Engineer: The target is the archaeal large ribosomal subunit protein eL30: MAVDISKEIRRAVDSGKTVFGLKQSSKSVLTGSGKLLIVAGNTPAKIREKAIGEAGVSSIPVYEFNGSGLELGSVCGKPFTVSLMVVEDEGKSKVVEAVTKKAVKAK

The starting binder is a nanobody, numbered sequentially along its chain: QWQLVESGGGLVQAGGSLRLSCTASGFTVSEHETGWYRQTAGNEREWVAFILYGGLLRYADSVKGRFTISRDNAKNTVYLQMNSLKPEDTAVYYCAAYDDDQGELSWGQGTPVTVSS

The two are predicted to dock like this:
């Protein structure tokens, strides 16, 4: 069965540890606490480029969510818009594996 | 400092209506996604209704068609009009504002609502 990345993101939020927003995401990535950076498809370019660059320096994988910050917020079970988030502990989810496996399979 | 003060809670009969108010200070409600959560005893807070950027309104499925969120920018106040109330709507209602830089909600102290059968 193909892994539903959106379901795994929600499971990470519900069972693991995730942070949202510009400041918390940057801190998580730069301090090495983060395991996966997730960026919404409509995140403003300057914010996106800074976040992806920081993740690159910290060797943290990046998943570019196929949808808006509104949709990512919904996936996370939040009423607010999510432009950036970081998974620090995937909990019971397989979100990090799902991102890695999807990239390999898409070859 | 962000402050949120709720009012309007109380006891109401099933089928009745109640209007909650949340007055904000330290920030402008129109510049931040703001709304309402509720909490029943022994459970986590659950969101109810939110006003997003651009004025987009979002409602939890359990309250759609019965609750209406609105905002008065001149008074820096957010409202929740609750109609056709049911006993399962009994909860402490919290105003919340999303600080997107910090990735956190700021909370009011809550206003209790009891819906009797």
């Amino acid at each position: 069965m193909a892994v539903d990345i959106s379901k795994e993101i929600r499971r990470a939020v519900d069972s693991g540890k995730t942070v949202f927003g510009l400041k918390q995401s940057s801190k998580s990535v730069l301090t090495g606490s983060g395991k996966l950076l997730i960026v919404a498809g409509n995140t403003p370019a300057k914010i996106r480029e800074k976040a992806i660059g920081e993740a690159g320096v910290s060797s943290i994988p990046v998943y570019e969510f196929n949808g808006s910050g509104l949709e990512l917020g919904s996936v996370c079970g939040k009423p607010f818009t999510v432009s950036l988030m970081v998974v620090e502990d995937e909990g019971k989810s397989k979100v990090v594996e799902a991102v890695t496996k999807k990239a390999v399979k898409a070859k | 400092q962000w402050q949120l003060v709720e009012s309007g809670g109380g006891l109401v009969q099933a089928g009745g209506s109640l209007r909650l108010s949340c007055t904000a200070s330290g920030f402008t409600v129109s510049e931040h996604e703001t709304g309402w959560y509720r909490q029943t005893a022994g459970n986590e807070r659950e969101w109810v209704a939110f006003i997003l950027y651009g004025g987009l309104l979002r409602y939890a499925d359990s309250v759609k068609g019965r609750f209406t969120i609105s905002r008065d920018n001149a008074k820096n106040t957010v409202y929740l009009q609750m109609n056709s109330l049911k006993p399962e709507d009994t909860a402490v209602y919290y105003c919340a504002a999303y600080d997107d830089d910090q990735g956190e909600l700021s909370w009011g102290q809550g206003t209790p609502v009891t819906v009797s059968s």

Where does it sit?

Analyst: On a site that includes the target's loop residues Lys78, Pro79, Phe80 and Thr81 and its helical residues Leu22, Lys23, Gln24, Leu70 and Ser74. All structures and outcomes here are computed, not measured.

Engineer: The binder's Gly103, in CDR3, hydrogen-bonds through its backbone to target Gln24. Would Gly103→Val make the binder better?

Analyst: Probably not; it looks far worse than the start, our reference until a design beats it. No reliable pose emerges. A branched side chain may not fit where glycine lets the backbone approach the target.

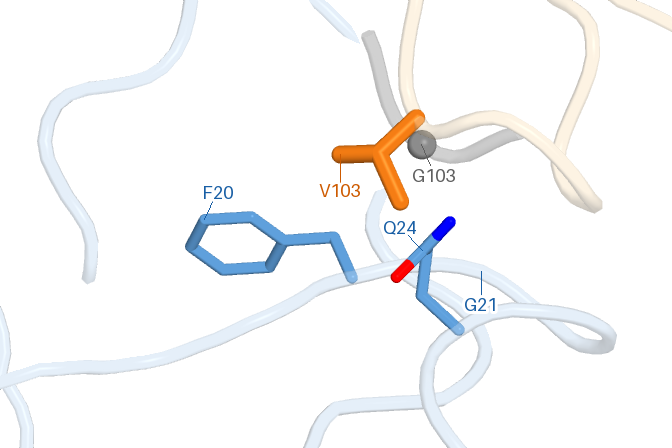
Gly103→Val near target Phe20, Gly21 and Gln24, with the old side chain gray, the new one orange and target residues blue. Dashes in these pictures mark polar contacts in a single prediction; the discussion ignores those that don't recur across predictions.

Engineer: Glu104 in CDR3 only grazes target Gln24. Should Glu104→Ser be considered a downgrade?

Analyst: No, essentially a lateral move in the prediction, so the reference stays. Serine grazes the same residue, which suggests this side chain contributes little.

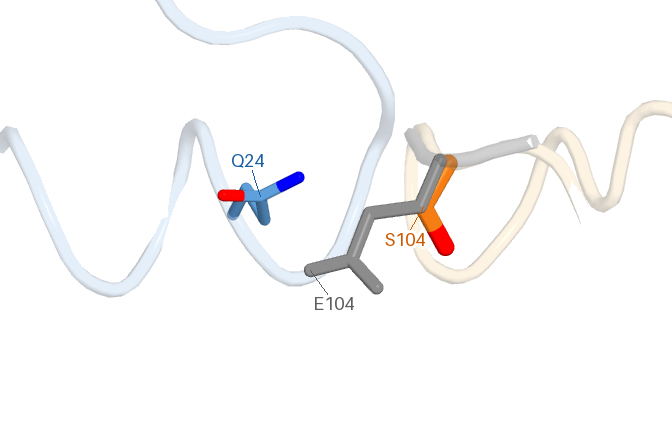
Glu104→Ser beside target Gln24.

Engineer: In CDR2, Leu56 rests against target Leu70, while Arg58 hydrogen-bonds to target Ser74 and the Lys78 backbone. Before I order Leu56→Asp/Arg58→Phe, does it hurt binding?

Analyst: Yes, predicted binding suffers badly, and the binder's placement becomes uncertain. Aspartate puts charge beside a hydrophobic residue, and phenylalanine cannot make arginine's hydrogen bonds. Either could be responsible.

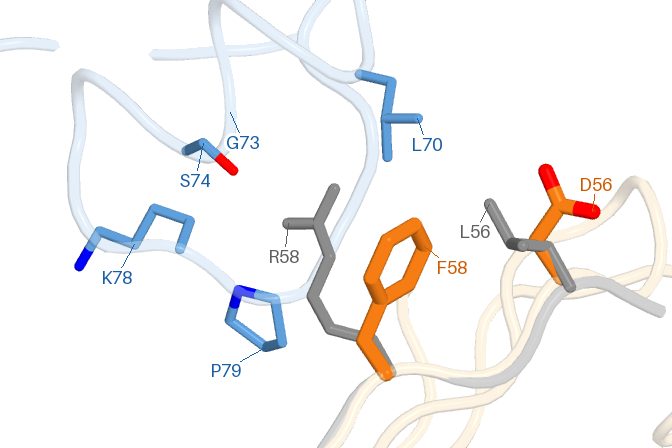
Leu56→Asp/Arg58→Phe laid onto the reference pose near target Leu70, Ser74 and Lys78.

Engineer: Phe50 in CDR2 lies against target Pro79. Would Phe50→Trp/Arg58→Ala, which also replaces that hydrogen-bonding arginine, improve the binder?

Analyst: Probably not; it looks much worse, with no dependable pose. Tryptophan may crowd the proline, though losing the arginine could be enough by itself.

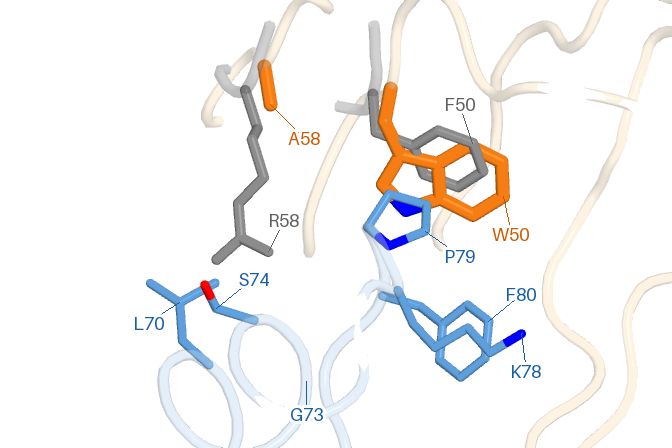
Phe50→Trp/Arg58→Ala near target Ser74, Lys78 and Pro79.

Engineer: Tyr98 in CDR3 packs against target Phe80. Is Arg58→Trp/Tyr98→Ile, changing both it and the arginine, a downgrade?

Analyst: Yes, a large predicted downgrade, leaving no trustworthy contacts to inspect. Isoleucine gives up an aromatic pairing, and tryptophan is unlikely to reproduce arginine's bonds, but their effects cannot be separated.

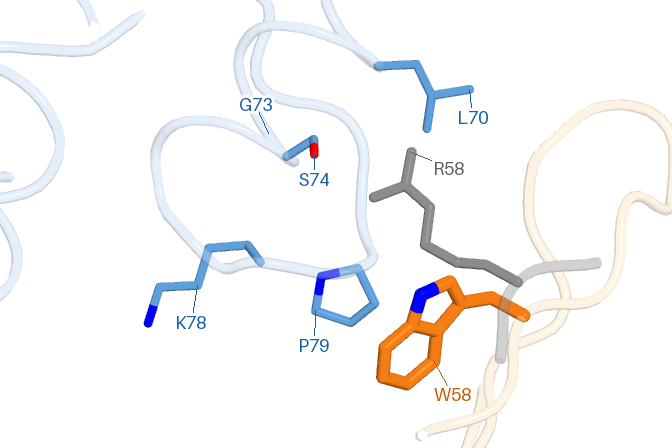
Arg58→Trp near target Ser74, Lys78 and Pro79.

Engineer: Leu52 in CDR2 brushes target Leu70, Pro79, Phe80 and Thr81. Does Leu52→Tyr/Tyr98→His, which also changes the ring on target Phe80, hurt binding?

Analyst: Yes, binding is expected to suffer. Tyr52 packs against target Leu70 and Pro79 and hydrogen-bonds to the proline's backbone, His98 still meets target Phe80, and CDR3 gains bonds to target Gln24. But the binder's Glu33, Trp47 and Phe50 lose their packing against the target loop, which may outweigh those gains.

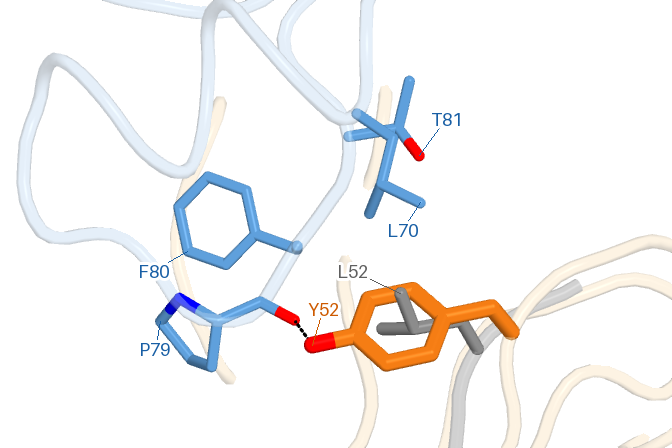
Leu52→Tyr among target Leu70, Pro79, Phe80 and Thr81.

Engineer: Glu33 in CDR1 leans on target Phe80 and hydrogen-bonds to the side chain and backbone of target Thr81. Would Glu33→Arg make the binder better?

Analyst: Probably not; it looks far worse, and no convincing complex forms. Arginine is longer and donates hydrogen bonds where the carboxylate accepts them, so it probably cannot pair with that threonine in the same way.

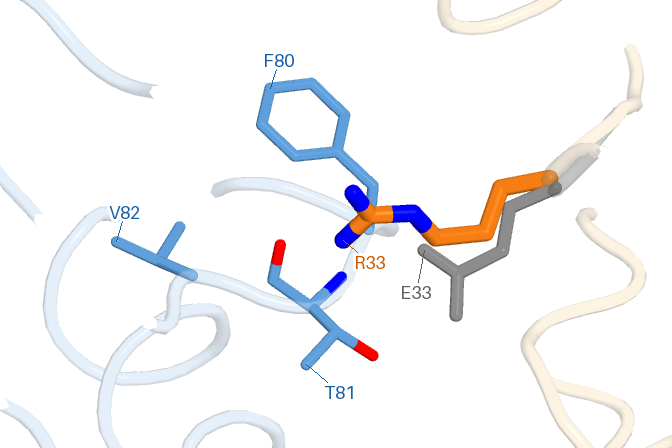
Glu33→Arg laid onto the reference pose near target Phe80, Thr81 and Val82.

Engineer: Take Tyr98→Phe/Gly103→Ala, at the positions touching target Phe80 and Gln24 respectively. Should it count as a downgrade?

Analyst: Yes, a severe one by prediction, with no settled pose. Only a hydroxyl is removed and a methyl added. The earlier valine result makes the glycine a suspect, but the hydroxyl may matter too.

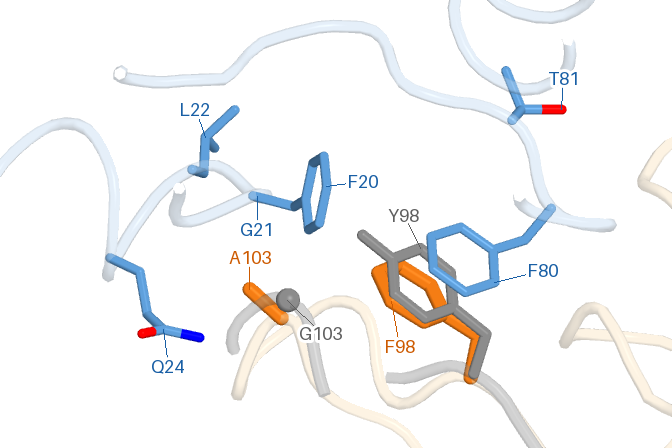
Tyr98→Phe/Gly103→Ala laid onto the reference pose near target Gly21, Gln24 and Phe80.

Engineer: The binder's Glu33 holds target Phe80 and Thr81, and its Leu56 meets target Leu70. Before Glu33→Asp/Leu56→Ile goes on the order sheet, does it hurt binding?

Analyst: No, it is actually predicted to help, and this design becomes the reference. Both new residues keep those contacts, and the binder's Leu52 now settles against target Leu70. A shorter acid may draw the surfaces together, though isoleucine could also contribute.

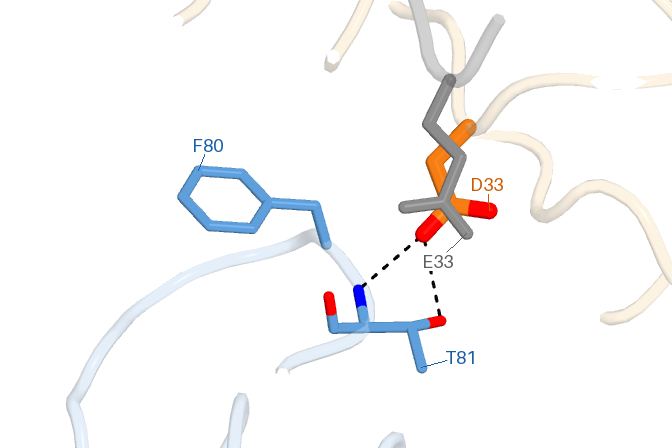
Glu33→Asp beside target Phe80 and Thr81.

Engineer: Gln102 in CDR3 makes a backbone hydrogen bond to target Gln24. Would Gln102→Leu improve on the new reference?

Analyst: Probably not; it looks unchanged, and glutamine stays. Leucine keeps the bond, as one might expect of a contact made by the main chain.

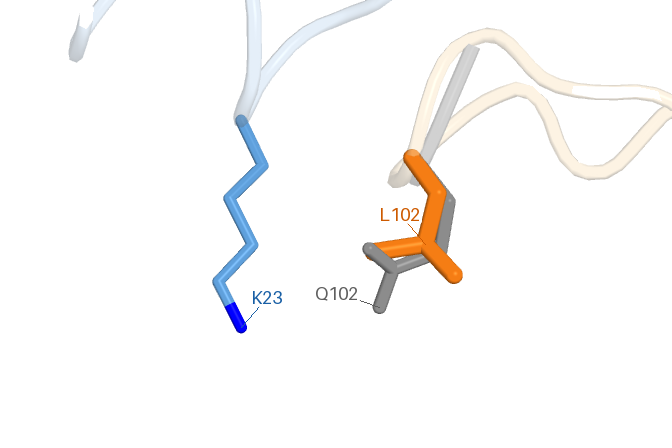
Gln102→Leu beside target Lys23.

Engineer: Is Tyr98→His alone, replacing the ring against target Phe80, a downgrade?

Analyst: Yes, the prediction drops steeply. Histidine still contacts that phenylalanine, while the binder's Asp100 gains a hydrogen bond to target Ser83 and its Gln102 packs against target Lys23. The contacts don't explain the loss; perhaps a smaller, more polar ring fills the space less well.

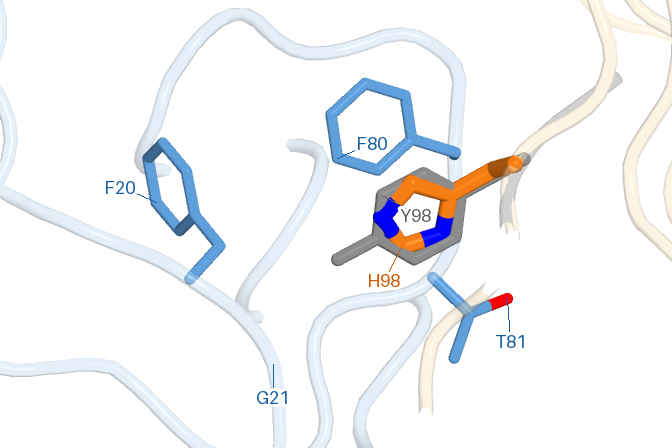
Tyr98→His near target Phe20, Gly21, Phe80 and Thr81.

Engineer: The binder's Asp33 engages target Phe80 and Thr81, and its Arg58 now lies on target Pro79 while bonding to the Lys78 backbone. Does Asp33→Glu/Arg58→Ile hurt binding?

Analyst: Yes, modelled binding suffers greatly. Glu33 keeps its bonds and Ile58 still touches the proline, but the bond to target Lys78 disappears, as does a backbone bond from binder Asp101 to target Leu22. Packing alone seems a poor substitute for arginine, although the longer acid may share the blame.

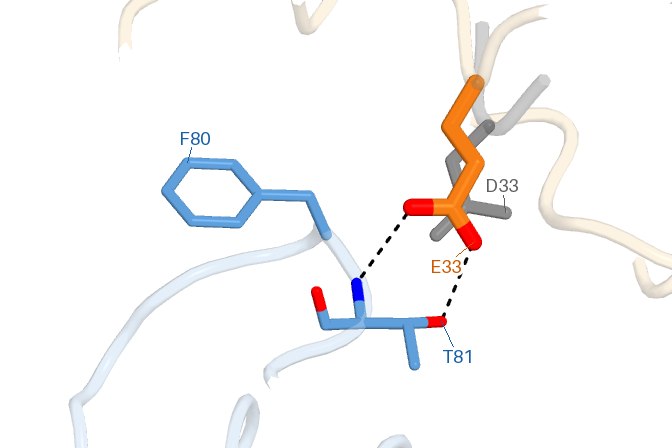
Asp33→Glu beside target Phe80 and Thr81.

Engineer: Asp101 in CDR3 pairs backbones with target Leu22 and Lys23, and also packs and forms a salt bridge with that lysine. Would Asp33→Gln/Asp101→Trp, which changes the partner of target Thr81 too, be better?

Analyst: Probably not; it looks much worse. Both positions keep their hydrogen bonds, Trp101 covers target Leu22 and Lys23, and binder Phe50 reaches target Phe80, but the salt bridge is gone. Extra packing apparently cannot offset losing one or both acids.

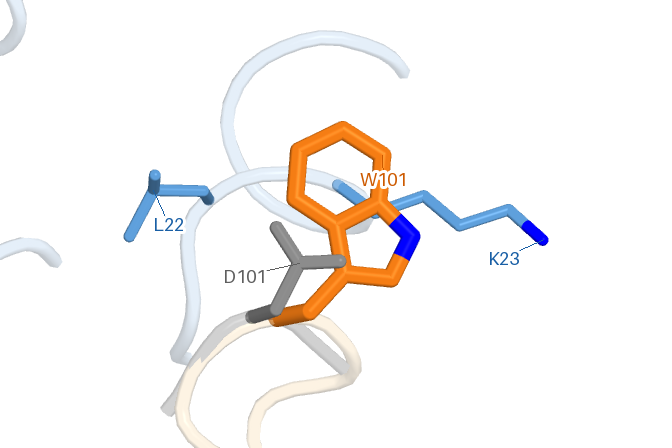
Asp101→Trp beside target Leu22 and Lys23.

Engineer: In CDR2, Phe50 sits on target Pro79 and Ile56 on target Leu70. Should I consider Phe50→Ile/Ile56→Arg a downgrade?

Analyst: Yes, a major one as computed. Each new side chain only skims its partner. Loss of hydrophobic packing is the likely cause, at either position or both.

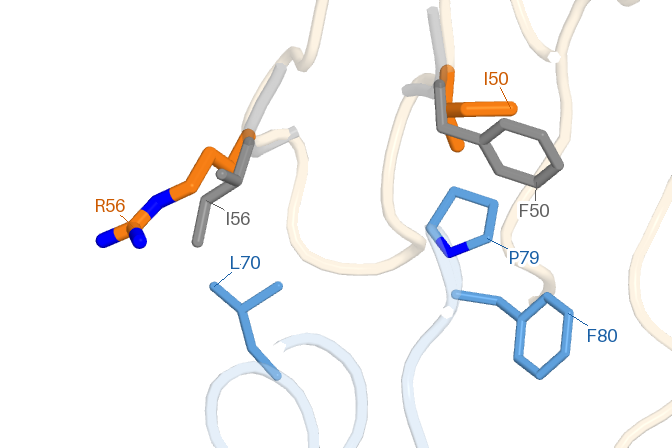
Phe50→Ile/Ile56→Arg near target Leu70, Pro79 and Phe80.

Engineer: In CDR3, the backbone of Asp100 bonds to target Leu22, and that of Gln102 to target Gln24. Before I order Asp100→Glu/Gln102→Glu, does it hurt binding?

Analyst: No, predicted binding improves, making this the reference. Both backbone bonds persist, and Glu102 adds a salt bridge with target Lys23. That charge pairing, unavailable to glutamine or leucine, is a plausible reason, though neither edit is isolated.

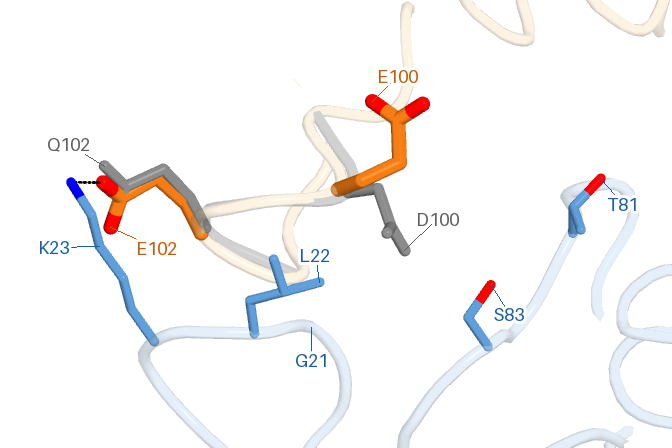
Asp100→Glu/Gln102→Glu near target Leu22, Lys23 and Ser83.

Engineer: The binder's Glu104 still has only glancing contact with target Gln24. Would Glu104→Arg make it better?

Analyst: Probably not; it looks unchanged, so the reference stands. Arginine is just as peripheral, which probably explains why even reversing the charge is tolerated.

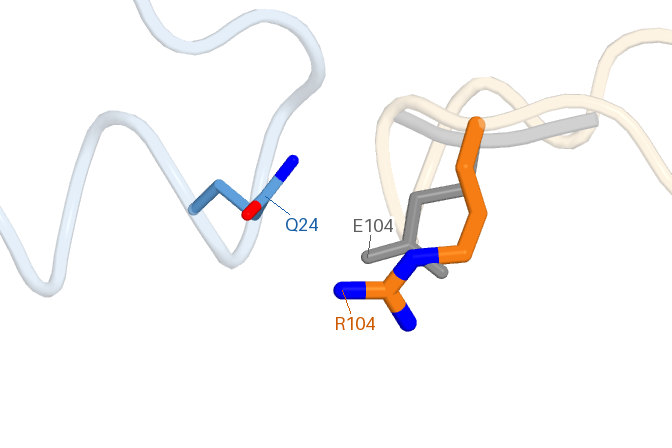
Glu104→Arg beside target Gln24.

Engineer: The binder's Glu100 and Asp101 both pair backbones with target Leu22, and Asp101 also bonds and packs with target Lys23. Is Glu100→Leu/Asp101→Gln a downgrade?

Analyst: Yes, a predicted downgrade. Leu100 keeps its bond and adds packing against target Leu22, but Gln101 retains only the backbone bond to target Lys23. Looser backbone pairing, or less negative charge near the lysine, could account for it.

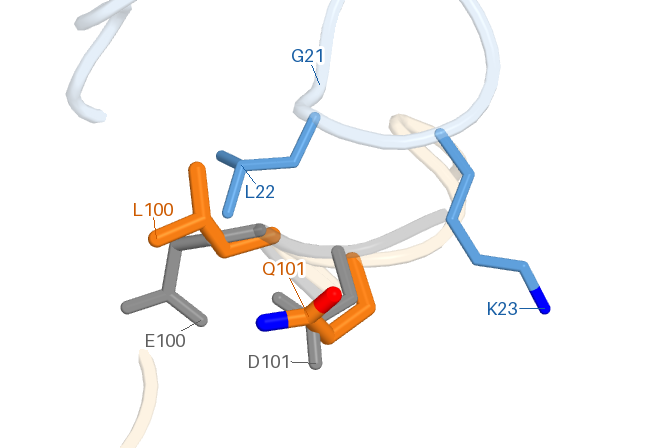
Glu100→Leu/Asp101→Gln near target Gly21, Leu22 and Lys23.

Engineer: Tyr53 in CDR2 hardly reaches target Thr81. Before I put Tyr53→Ala on the order sheet, does it hurt binding?

Analyst: No, it is expected to help, and the edit joins the reference. Alanine makes no lasting target contact, so contacts don't explain the gain. Removing a bulky ring may let its neighbours settle.

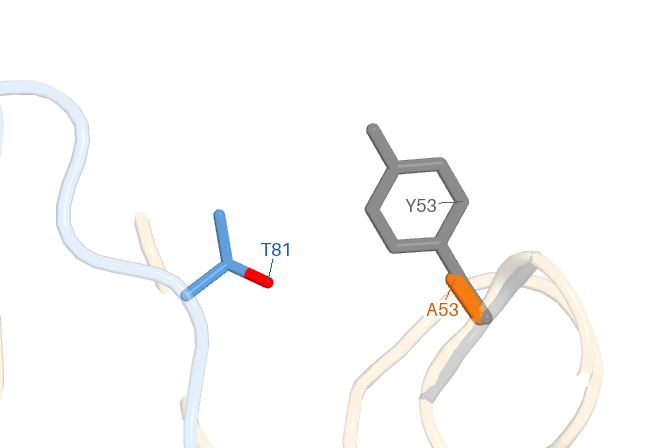
Tyr53→Ala beside target Thr81.

Engineer: The binder's Asp33 still holds target Phe80 and Thr81, and its Glu104 brushes target Gln24. Would Asp33→Glu/Glu104→Arg be an improvement?

Analyst: Probably not; it looks worse. Glu33 keeps the threonine bonds but loses its packing against target Phe80, and Arg104 has no stable contact. Since Glu104→Arg alone looks neutral, the longer acid is the likelier cause.

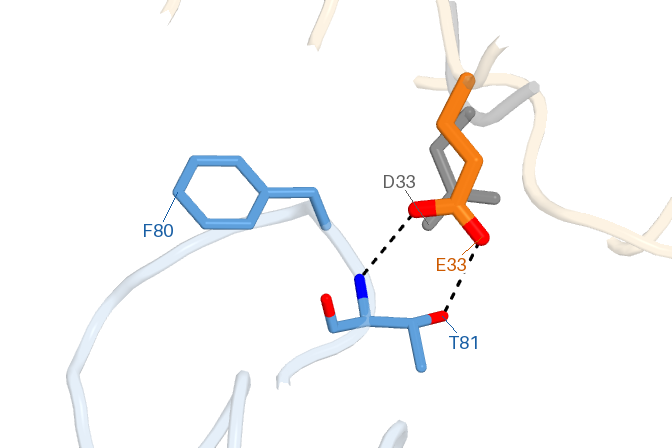
Asp33→Glu near target Phe80 and Thr81.

Engineer: Which design comes out best overall?

Analyst: The one carrying Glu33→Asp/Tyr53→Ala/Leu56→Ile/Asp100→Glu/Gln102→Glu, predicted to be far better than the start, with a confidently modelled interface: QWQLVESGGGLVQAGGSLRLSCTASGFTVSEHDTGWYRQTAGNEREWVAFILAGGILRYADSVKGRFTISRDNAKNTVYLQMNSLKPEDTAVYYCAAYDEDEGELSWGQGTPVTVSS

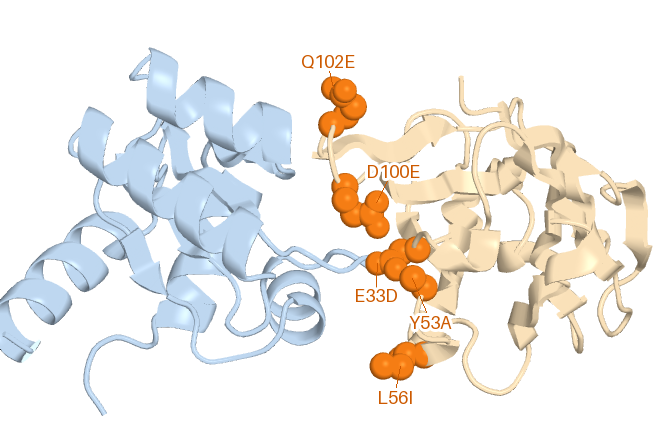
The whole final complex, with the target pale blue, the binder pale orange and side chains that differ from the start as orange spheres.

Engineer: So what does this target want from a binder?

Analyst: The predictions favor a largely aromatic surface around the target loop, with the binder's Tyr37, Trp47 and Phe50 against target Pro79, and its Tyr98 and Leu105 against target Phe80. They favor a short acid at binder position 33 to bond with target Thr81. They also favor keeping Arg58, which reaches target Ser74 and the backbones of target Lys78 and Pro79. Every design without it fares far worse, though always alongside another edit.

In CDR3, positions 100 to 103 bond through their backbones to target Leu22, Lys23 and Gln24. The favored arrangement is acids at 100 to 102, near the lysine, followed by glycine. Elsewhere on the binder, a small residue suits 53, a hydrophobic one seems preferable at 56, and 104 is tolerant.

The predictions argue against arginine at 33, histidine at 98 and added bulk at 103, and, less certainly, against trading the binder's Phe50 or its interface acids for other packing. Extra contacts alone are a poor guide, since several designs gain some and still look worse.